The target is a plasmid stabilization system protein from Nitrososphaerota.

Target sequence: MDVVGDKRDFNPVYEGLSDGPIKNVVKEIIKALKDDSIVGEHIRRNQIPQYYIQRHNIQILYRVALPQQWRLIYTFHTFNEGEKPKALLLELMNHDKYNKRFGYFKKASS

Starting nanobody, numbered sequentially along the chain: QVQLVESGGGLVQVGGSLRLSCVVSGSILNAYLMGWYRQAPGKRREMVADITLYGTTDYAGSVKGRFTISRDNAKKTSYLQMNNVKPEDTGVYYCRLAEDPDYWGQGTQVTVSS

The two are predicted to dock like this:
Amino acid sequence: MDVVGDKRDFNPVYEGLSDGPIKNVVKEIIKALKDDSIVGEHIRRNQIPQYYIQRHNIQILYRVALPQQWRLIYTFHTFNEGEKPKALLLELMNHDKYNKRFGYFKKASS
Amino acid sequence: QVQLVESGGGLVQVGGSLRLSCVVSGSILNAYLMGWYRQAPGKRREMVADITLYGTTDYAGSVKGRFTISRDNAKKTSYLQMNNVKPEDTGVYYCRLAEDPDYWGQGTQVTVSS
């Protein structure tokens, strides 16, 4: 399927990464999605942060753990009736931003 | 419920080899990232190696070229092959399944002796 990155929360973060383990794994995920493979954890609708619902009007969210506690958030979207869905790479973020986005301010996880 | 059980730790001589295993049991999870961490006495737990579902690896600089992580997805098992071990490799080794929340094993002791 086609893979498209969000111009605010994915593209500039991804392009700003130096070559290294995080960027290599994101490339692997993009290749898997292009080959119609679903990777990562499906987030239940009631656990989706309001940010993504309001910004992208989505009901499906996937989360992939990356090296160094980074996260990739993506979804599938059909832009036009009868077209194949596209994978939308919504956000690429470090551990601190992920905890803020998902509301995890707990000290129990390391 | 998910459990991680490490095995293969023990005493090994400097320059020797040891293979650690971690078996994941419980509910079937499609864990994209599995890893090994270690903690020496008086130090913080540090990453040793990570491996993705498709076999992409990452290593701490201190073990690169000596340690190899692998996984067998059919057996829900990860392996850490430790070669040419050094005294600084001594510590408790923890298996990690990178989910939310993370799952950790109880740890297995590795002691490198001269």

The structures and effects described here are unverified predictions, computed rather than measured.

In the first round, Asp58→Ile in the binder's CDR2 appears beneficial to predicted binding. Both the old and the new side chain rest against Pro21, in a helix of the target, so the partner stays the same and only the chemistry differs. A proline ring is largely hydrocarbon and offers a carboxylate nothing to replace the water it gives up on contact. Isoleucine probably makes the better neighbor because it covers the ring without that cost. This variant becomes the reference, the best design so far, on which the next mutation is made.

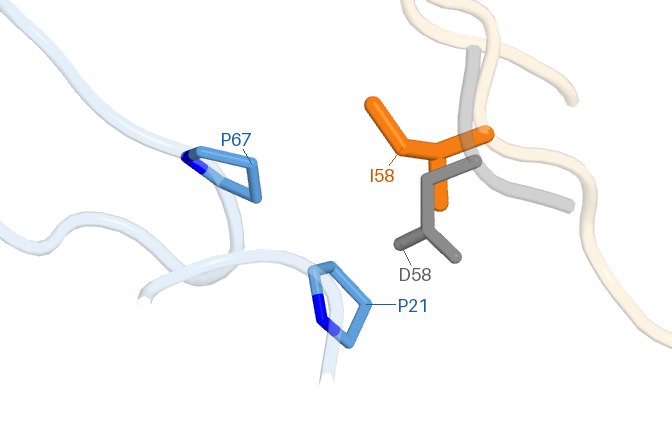
Asp58→Ile beside target Pro21 and Pro67, with the old side chain in gray, the new one in orange and the target's residues in blue. Only one of the repeated predictions is pictured each time, with dashes for its possible hydrogen bonds; the description keeps to bonds found in a majority of the models.

The next round tests Tyr54→Leu, also in CDR2, and all told the variant is predicted to bind about as well as the reference. The tyrosine lies across Glu28, Ala32 and Val39 of the target, whereas the shorter leucine reaches only Glu28. Since so little changes, the ring's additional contacts seem to bring little net benefit. The reference keeps its tyrosine.

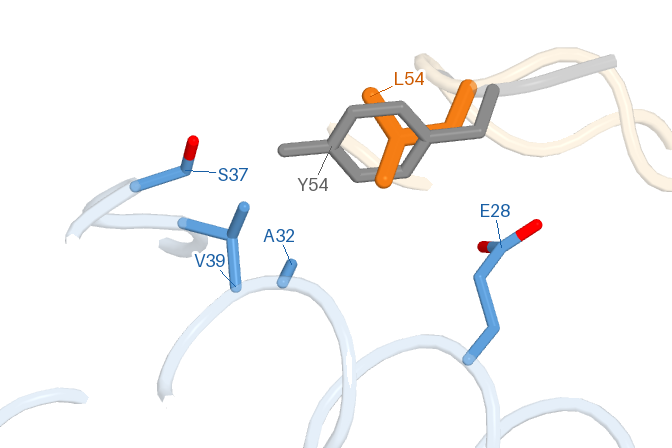
Tyr54→Leu with target Glu28, Ala32, Ser37 and Val39.

Tyr32→Phe, in CDR1, is predicted to give a far looser complex than the reference. The binder's tyrosine sits among target Val25, Ile29, Val39 and Val64 and forms a hydrogen bond with Glu28. For the phenylalanine variant, no reliable bound arrangement emerges. The two side chains differ only by a hydroxyl, which suggests that a ring alone is insufficient here and that the bond to Glu28 helps fix it in its hydrophobic surroundings. Tyr32 stays.

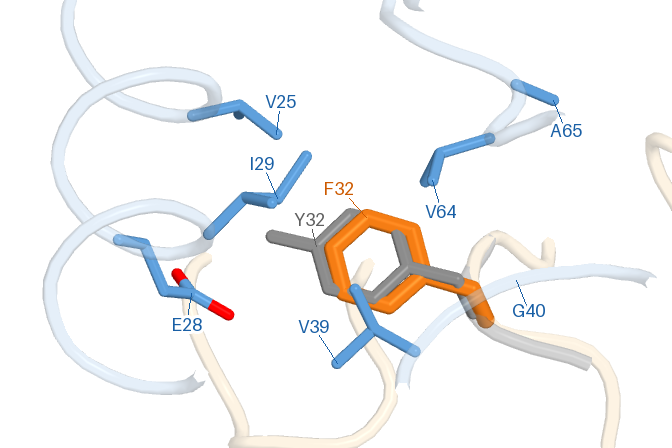
Tyr32→Phe among target Val25, Glu28, Ile29, Val39, Gly40, Val64 and Ala65.

With Arg96→Ser, at the base of CDR3, computed binding comes out much weaker than for the reference. The binder's arginine lies near target Arg71, and removing one of two neighboring positive charges might be expected to help. Yet the serine variant cannot be placed on the target with any certainty. The contacts do not explain this result, and the mutation is set aside.

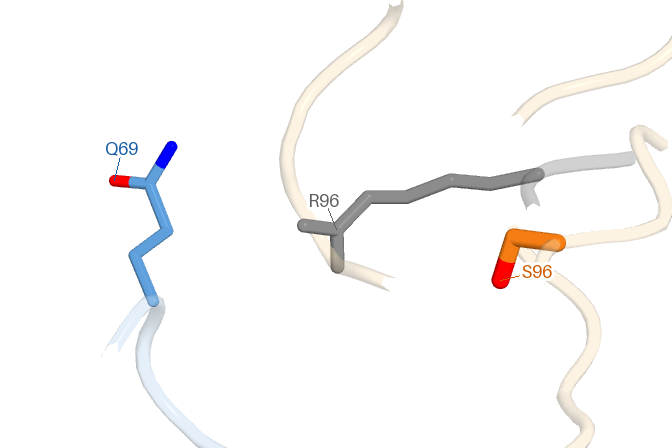
Arg96→Ser near target Gln69.

Ala98→Pro, further along CDR3, appears to strengthen the modelled interaction. The binder's alanine only grazes Ala65, on a strand of the target, while the proline ring settles against it. Proline also restricts backbone rotation, so it may both fill a small gap and hold the loop in a suitable shape. The mutation joins Ile58 in the reference.

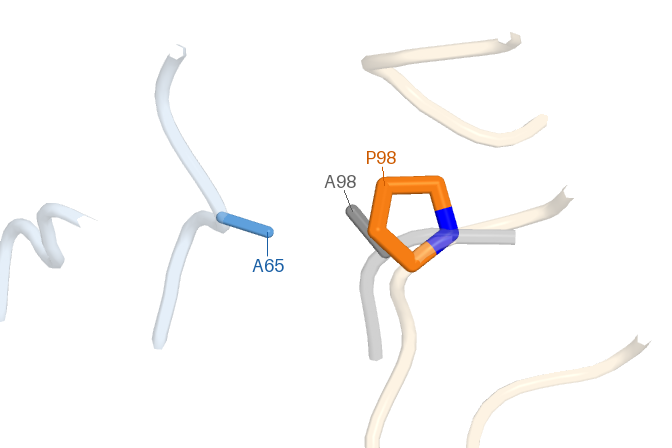
Ala98→Pro next to target Ala65.

The following round makes Thr56→His in CDR2, and overall this variant is expected to bind far more weakly. Threonine forms a hydrogen bond with target Glu28, and with histidine the binder has no well-defined position on the target. Histidine can donate hydrogen bonds too, but its ring is bulkier and holds its donor atoms farther from the backbone. The site probably depends on a particular geometry as well as on polarity. The reference retains Thr56.

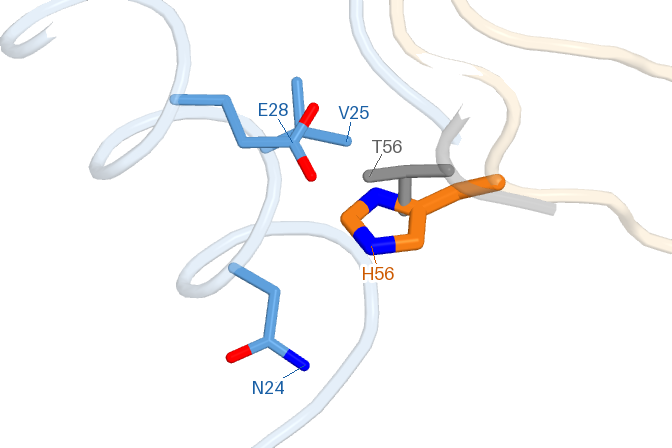
Thr56→His with target Asn24, Val25 and Glu28.

A combined round introduces Asp50→Glu, Thr52→Ile, Tyr54→Val and Ile58→Phe, all in CDR2, and the predicted association is much looser than for the reference. Before the change, Asp50 brushes target Pro67, Thr52 touches Val25 and hydrogen-bonds to Glu28, Tyr54 covers Glu28, Ala32 and Val39, and Ile58 meets Pro21 and Pro67. Afterward there is no dependable complex to inspect. Isoleucine cannot reproduce the side-chain hydrogen bonding of threonine, and phenylalanine needs more room than isoleucine, but no single mutation can be blamed when all arrive together. None is kept.

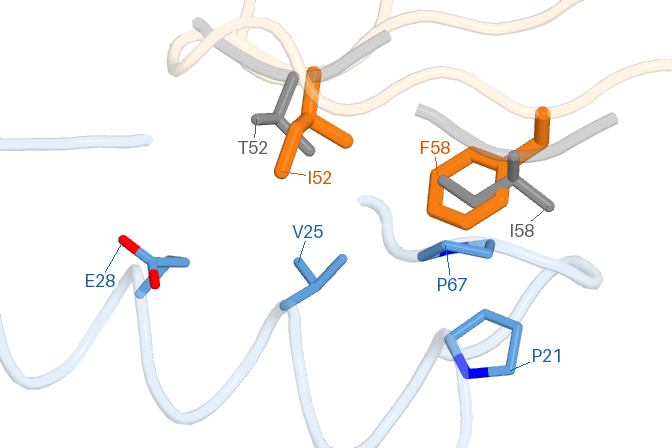
Ile58→Phe and Thr52→Ile with target Pro21, Val25, Glu28 and Pro67.

With Thr52→Lys alone, predicted binding falls far below that of the reference. A positive charge near target Glu28 looks attractive, but the threonine already bonds to that carboxylate while fitting against Val25. The lysine variant finds no convincing way to sit on the target. Most likely the long side chain cannot do both jobs in the space that a compact one occupies, which shows why an opposite charge nearby does not guarantee a salt bridge. Thr52 remains.

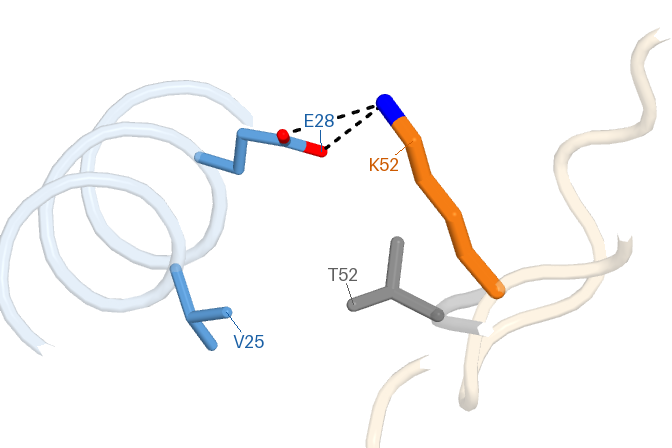
Thr52→Lys beside target Val25 and Glu28.

The next round combines Tyr54→Leu in CDR2 with Arg96→Ser, Pro101→Gln and Asp102→Met in CDR3, and the set appears favorable for predicted binding. Leu54 again keeps only the contact with target Glu28, and position 96 has no persistent partner before or after. Positions 101 and 102, previously without steady contacts, now engage the target: Gln101 lies against Tyr104, and Met102 against Gln69. The binder's Glu99 gains a backbone hydrogen bond to target Arg71, and its Asp100 gains one to target Tyr98. In exchange, Asp100 loses its packing and salt bridge with target Arg63, and the binder's Tyr32 loses touch with Val25.

These shifts suggest that CDR3 has reseated itself, perhaps helped by the removal of a proline, although the gain cannot be assigned to any one mutation. Arg96→Ser was very costly alone in an earlier reference and is accommodated here, so its effect evidently depends on the surrounding sequence. The whole set is carried forward.

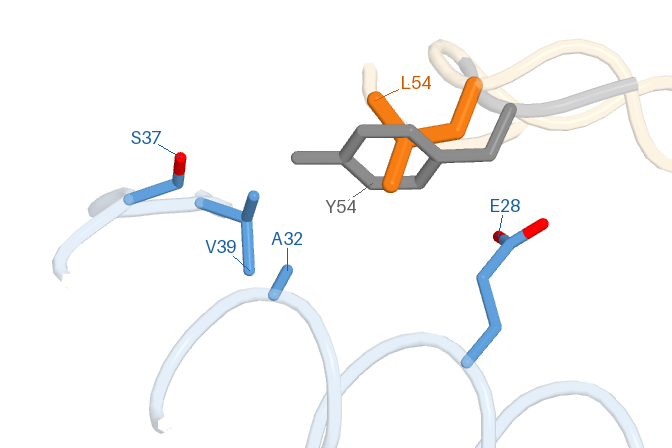
Tyr54→Leu, one of this round's mutations, with target Glu28, Ala32, Ser37 and Val39.

Returning to CDR2, the Ile58→His variant is predicted, on balance, to bind much more weakly than the new reference. Isoleucine rests on target Pro21, whereas histidine leaves the placement of the binder unresolved. A flat, polar imidazole is presumably a poor substitute for a branched hydrocarbon against this ring. That reading agrees with the earlier preference for isoleucine over aspartate, though the size of the loss hints that shape matters too. Ile58 is retained.

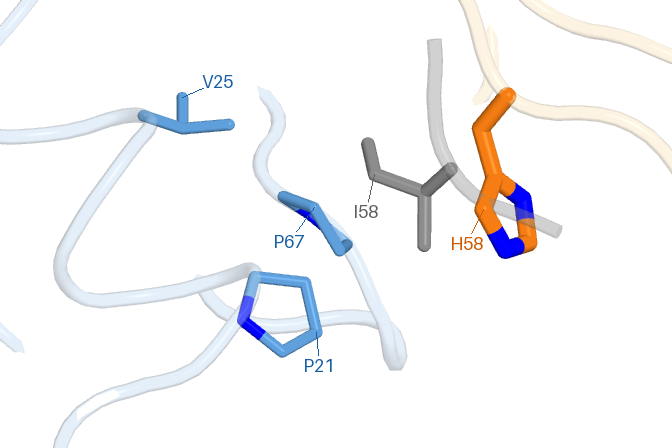
Ile58→His with target Pro21, Val25 and Pro67.

Asp100→Glu, in CDR3, is probably indistinguishable from the reference in computed binding. The hydrogen bond to target Tyr98 survives, as is reasonable for a bond made through the backbone. The longer side chain reaches target Tyr104 but also brings its negative charge near Glu41. The added contact and the added repulsion may roughly cancel, and the reference keeps aspartate.

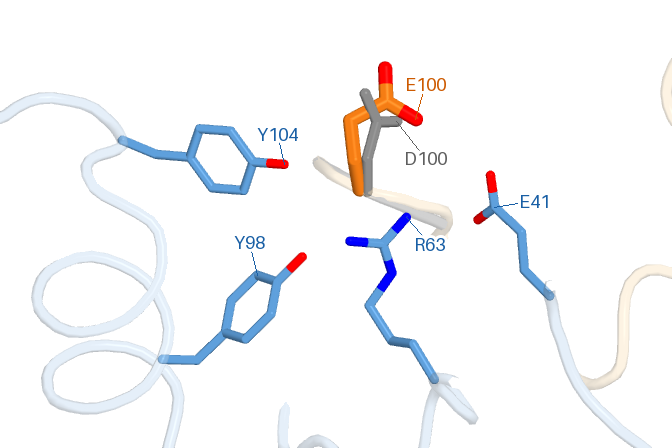
Asp100→Glu with target Glu41, Arg63, Tyr98 and Tyr104.

With Asp50→Leu, modelled binding turns out far weaker than for the reference. This CDR2 aspartate makes only glancing contact with target Pro67, yet the leucine variant yields no trustworthy complex. So slight a contact does not account for the loss, and the aspartate may instead support the binder's own structure. The exchange of an acid for a hydrocarbon near a proline, helpful at position 58, does not transfer to this site. Asp50 stays.

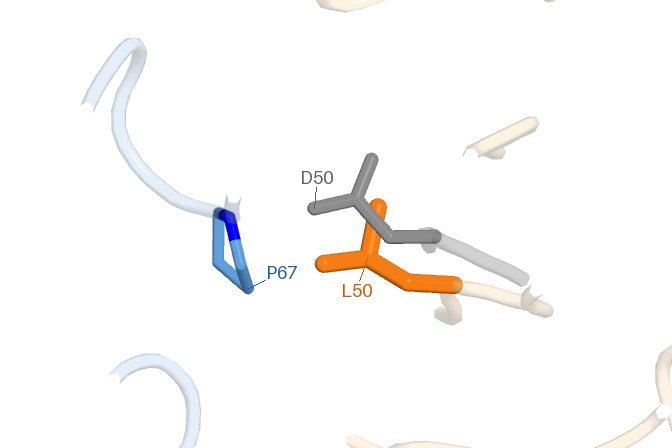
Asp50→Leu near target Pro67.

Another combined round brings Tyr32→Gly, Leu54→Pro, Thr56→Ser and Glu99→Asp, and together they appear highly detrimental to predicted binding. In the reference, the binder's Tyr32, Leu54 and Thr56 all meet target Glu28, and Tyr32 also nestles against Ile29, Val39 and Val64. Glu99 bonds through its backbone to target Arg71 while lying near the like-charged Glu41. The variant has no credible binding mode. Losing the entire tyrosine side chain is a plausible cause, given the result with phenylalanine, but proline could also distort CDR2, and the effects cannot be separated. The reference is unchanged.

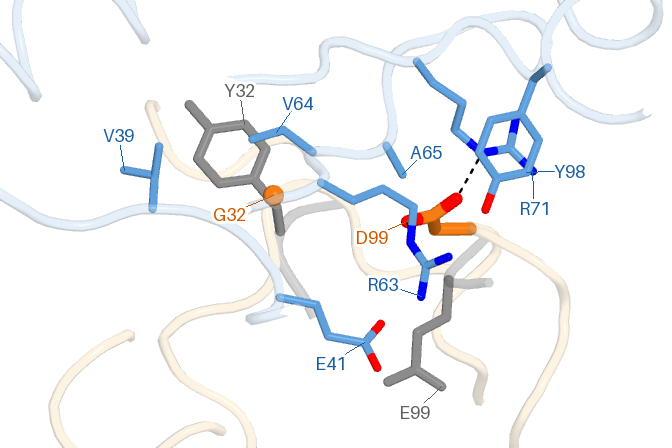
Glu99→Asp and Tyr32→Gly with target Val39, Glu41, Arg63, Val64, Ala65, Arg71 and Tyr98.

Taken as a whole, the Pro98→Ile variant is expected to bind far less well. The binder's proline sits against target Ala65, but with isoleucine the binder shifts on the target and this position meets Ile38 and Phe76 instead. These hydrophobic contacts belong to a different arrangement and are no sign of a better fit. Because alanine and proline both allow the original placement, the site seems to need a compact residue, with the rigidity of proline a possible further advantage. Pro98 is kept.

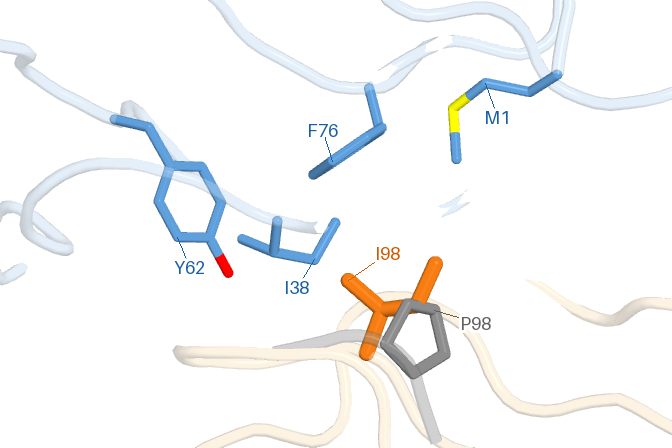
Pro98→Ile, with the old binder laid onto the new pose, shown with target Met1, Ile38, Tyr62 and Phe76.

Leu54→Arg, in CDR2, gives a complex that is predicted to be much looser than the reference. Arginine preserves the contact with target Glu28 and adds one with Ala32, but it forms no salt bridge. Tyrosine also reaches Ala32 and performs about as well as leucine, so reach alone is unlikely to be the problem. The charged group may be partly shielded from water without gaining a partner, although the contacts do not establish this. Leucine stays.

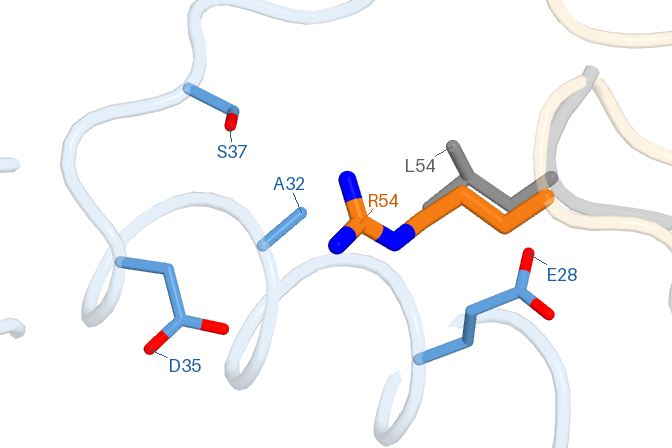
Leu54→Arg with target Glu28, Ala32, Asp35 and Ser37.

With Glu99→Arg, in CDR3, computed binding comes out stronger than for the reference. The binder's glutamate places a negative charge close to Glu41, in a loop of the target. Arginine lies along that residue and forms a salt bridge with it, while the backbone hydrogen bond to target Arg71 persists. Turning a repulsion into an attraction without disturbing the backbone pairing is the likely source of the gain. Arg99 enters the reference.

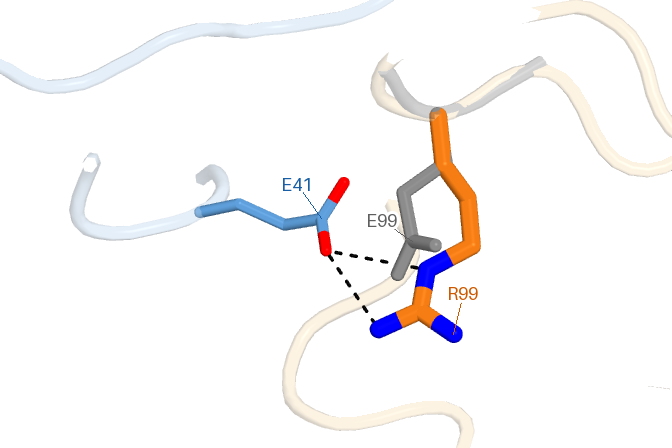
Glu99→Arg beside target Glu41.

A further round joins Asn30→Tyr in CDR1, Ile58→Pro in CDR2, and Pro98→Ile and Arg99→Lys in CDR3, and the combination appears severely damaging to predicted binding. In the reference, Asn30 skims target Gly40, Ile58 and Pro98 rest on Pro21 and Ala65 respectively, and Arg99 engages Glu41 and Arg71. None of these contacts can be followed in the variant, whose position on the target is uncertain. Pro98→Ile was already very costly alone and could suffice to explain the result, so the round says little about whether lysine can replace arginine. These mutations are discarded.

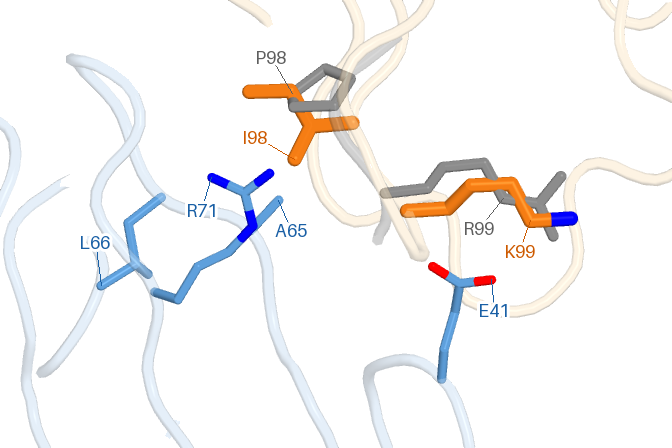
Arg99→Lys and Pro98→Ile, with the variant laid onto the earlier design's pose, shown with target Glu41, Ala65, Leu66 and Arg71.

The best design overall is the reference established by Glu99→Arg. It carries Tyr54→Leu, Asp58→Ile, Arg96→Ser, Ala98→Pro, Glu99→Arg, Pro101→Gln and Asp102→Met, has a confidently modelled interface, and is predicted to bind far better than the starting nanobody.

Final sequence: QVQLVESGGGLVQVGGSLRLSCVVSGSILNAYLMGWYRQAPGKRREMVADITLLGTTIYAGSVKGRFTISRDNAKKTSYLQMNNVKPEDTGVYYCSLPRDQMYWGQGTQVTVSS

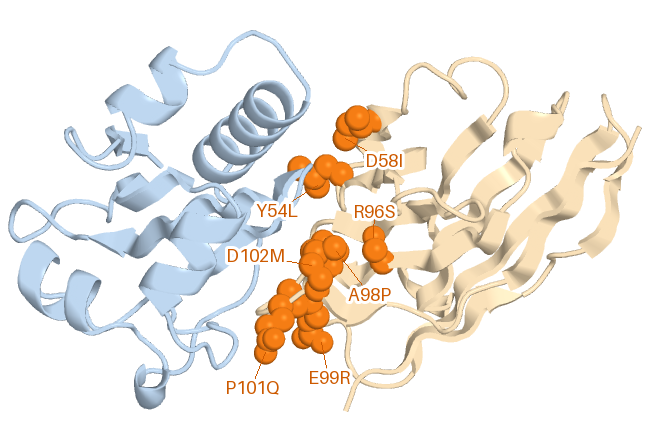
The whole final complex, with the target in pale blue, the binder in pale orange and the side chains that differ from the start as orange spheres.

On the target's helix, the predictions favor a binder that surrounds Glu28 with well-placed, neutral hydrogen-bonding groups: tyrosine at 32 and threonine at 52 and 56. The tyrosine ring also fills the hydrophobic patch of target Val25, Ile29, Val39 and Val64. Binder position 54 accepts leucine or tyrosine, and position 58 does best with isoleucine against target Pro21.

Along the target's strands and neighboring loops, the favored binder has a compact proline at 98 against Ala65 and an arginine at 99 to pair with Glu41. Its Leu33 covers target Ala65, Leu66 and Pro67, and backbone hydrogen bonds from positions 99 and 100 reach target Arg71 and Tyr98. Either acidic residue serves at 100, while Gln101 and Met102 are supported only as part of a group that includes Leu54 and Ser96.

The predictions argue against removing the hydroxyl of binder Tyr32, placing long basic side chains at 52 or 54, using histidine at 56 or 58, or putting isoleucine at 98. They also favor keeping Asp50 and treating position 96 with caution, since a residue that makes little contact with the target can still matter greatly.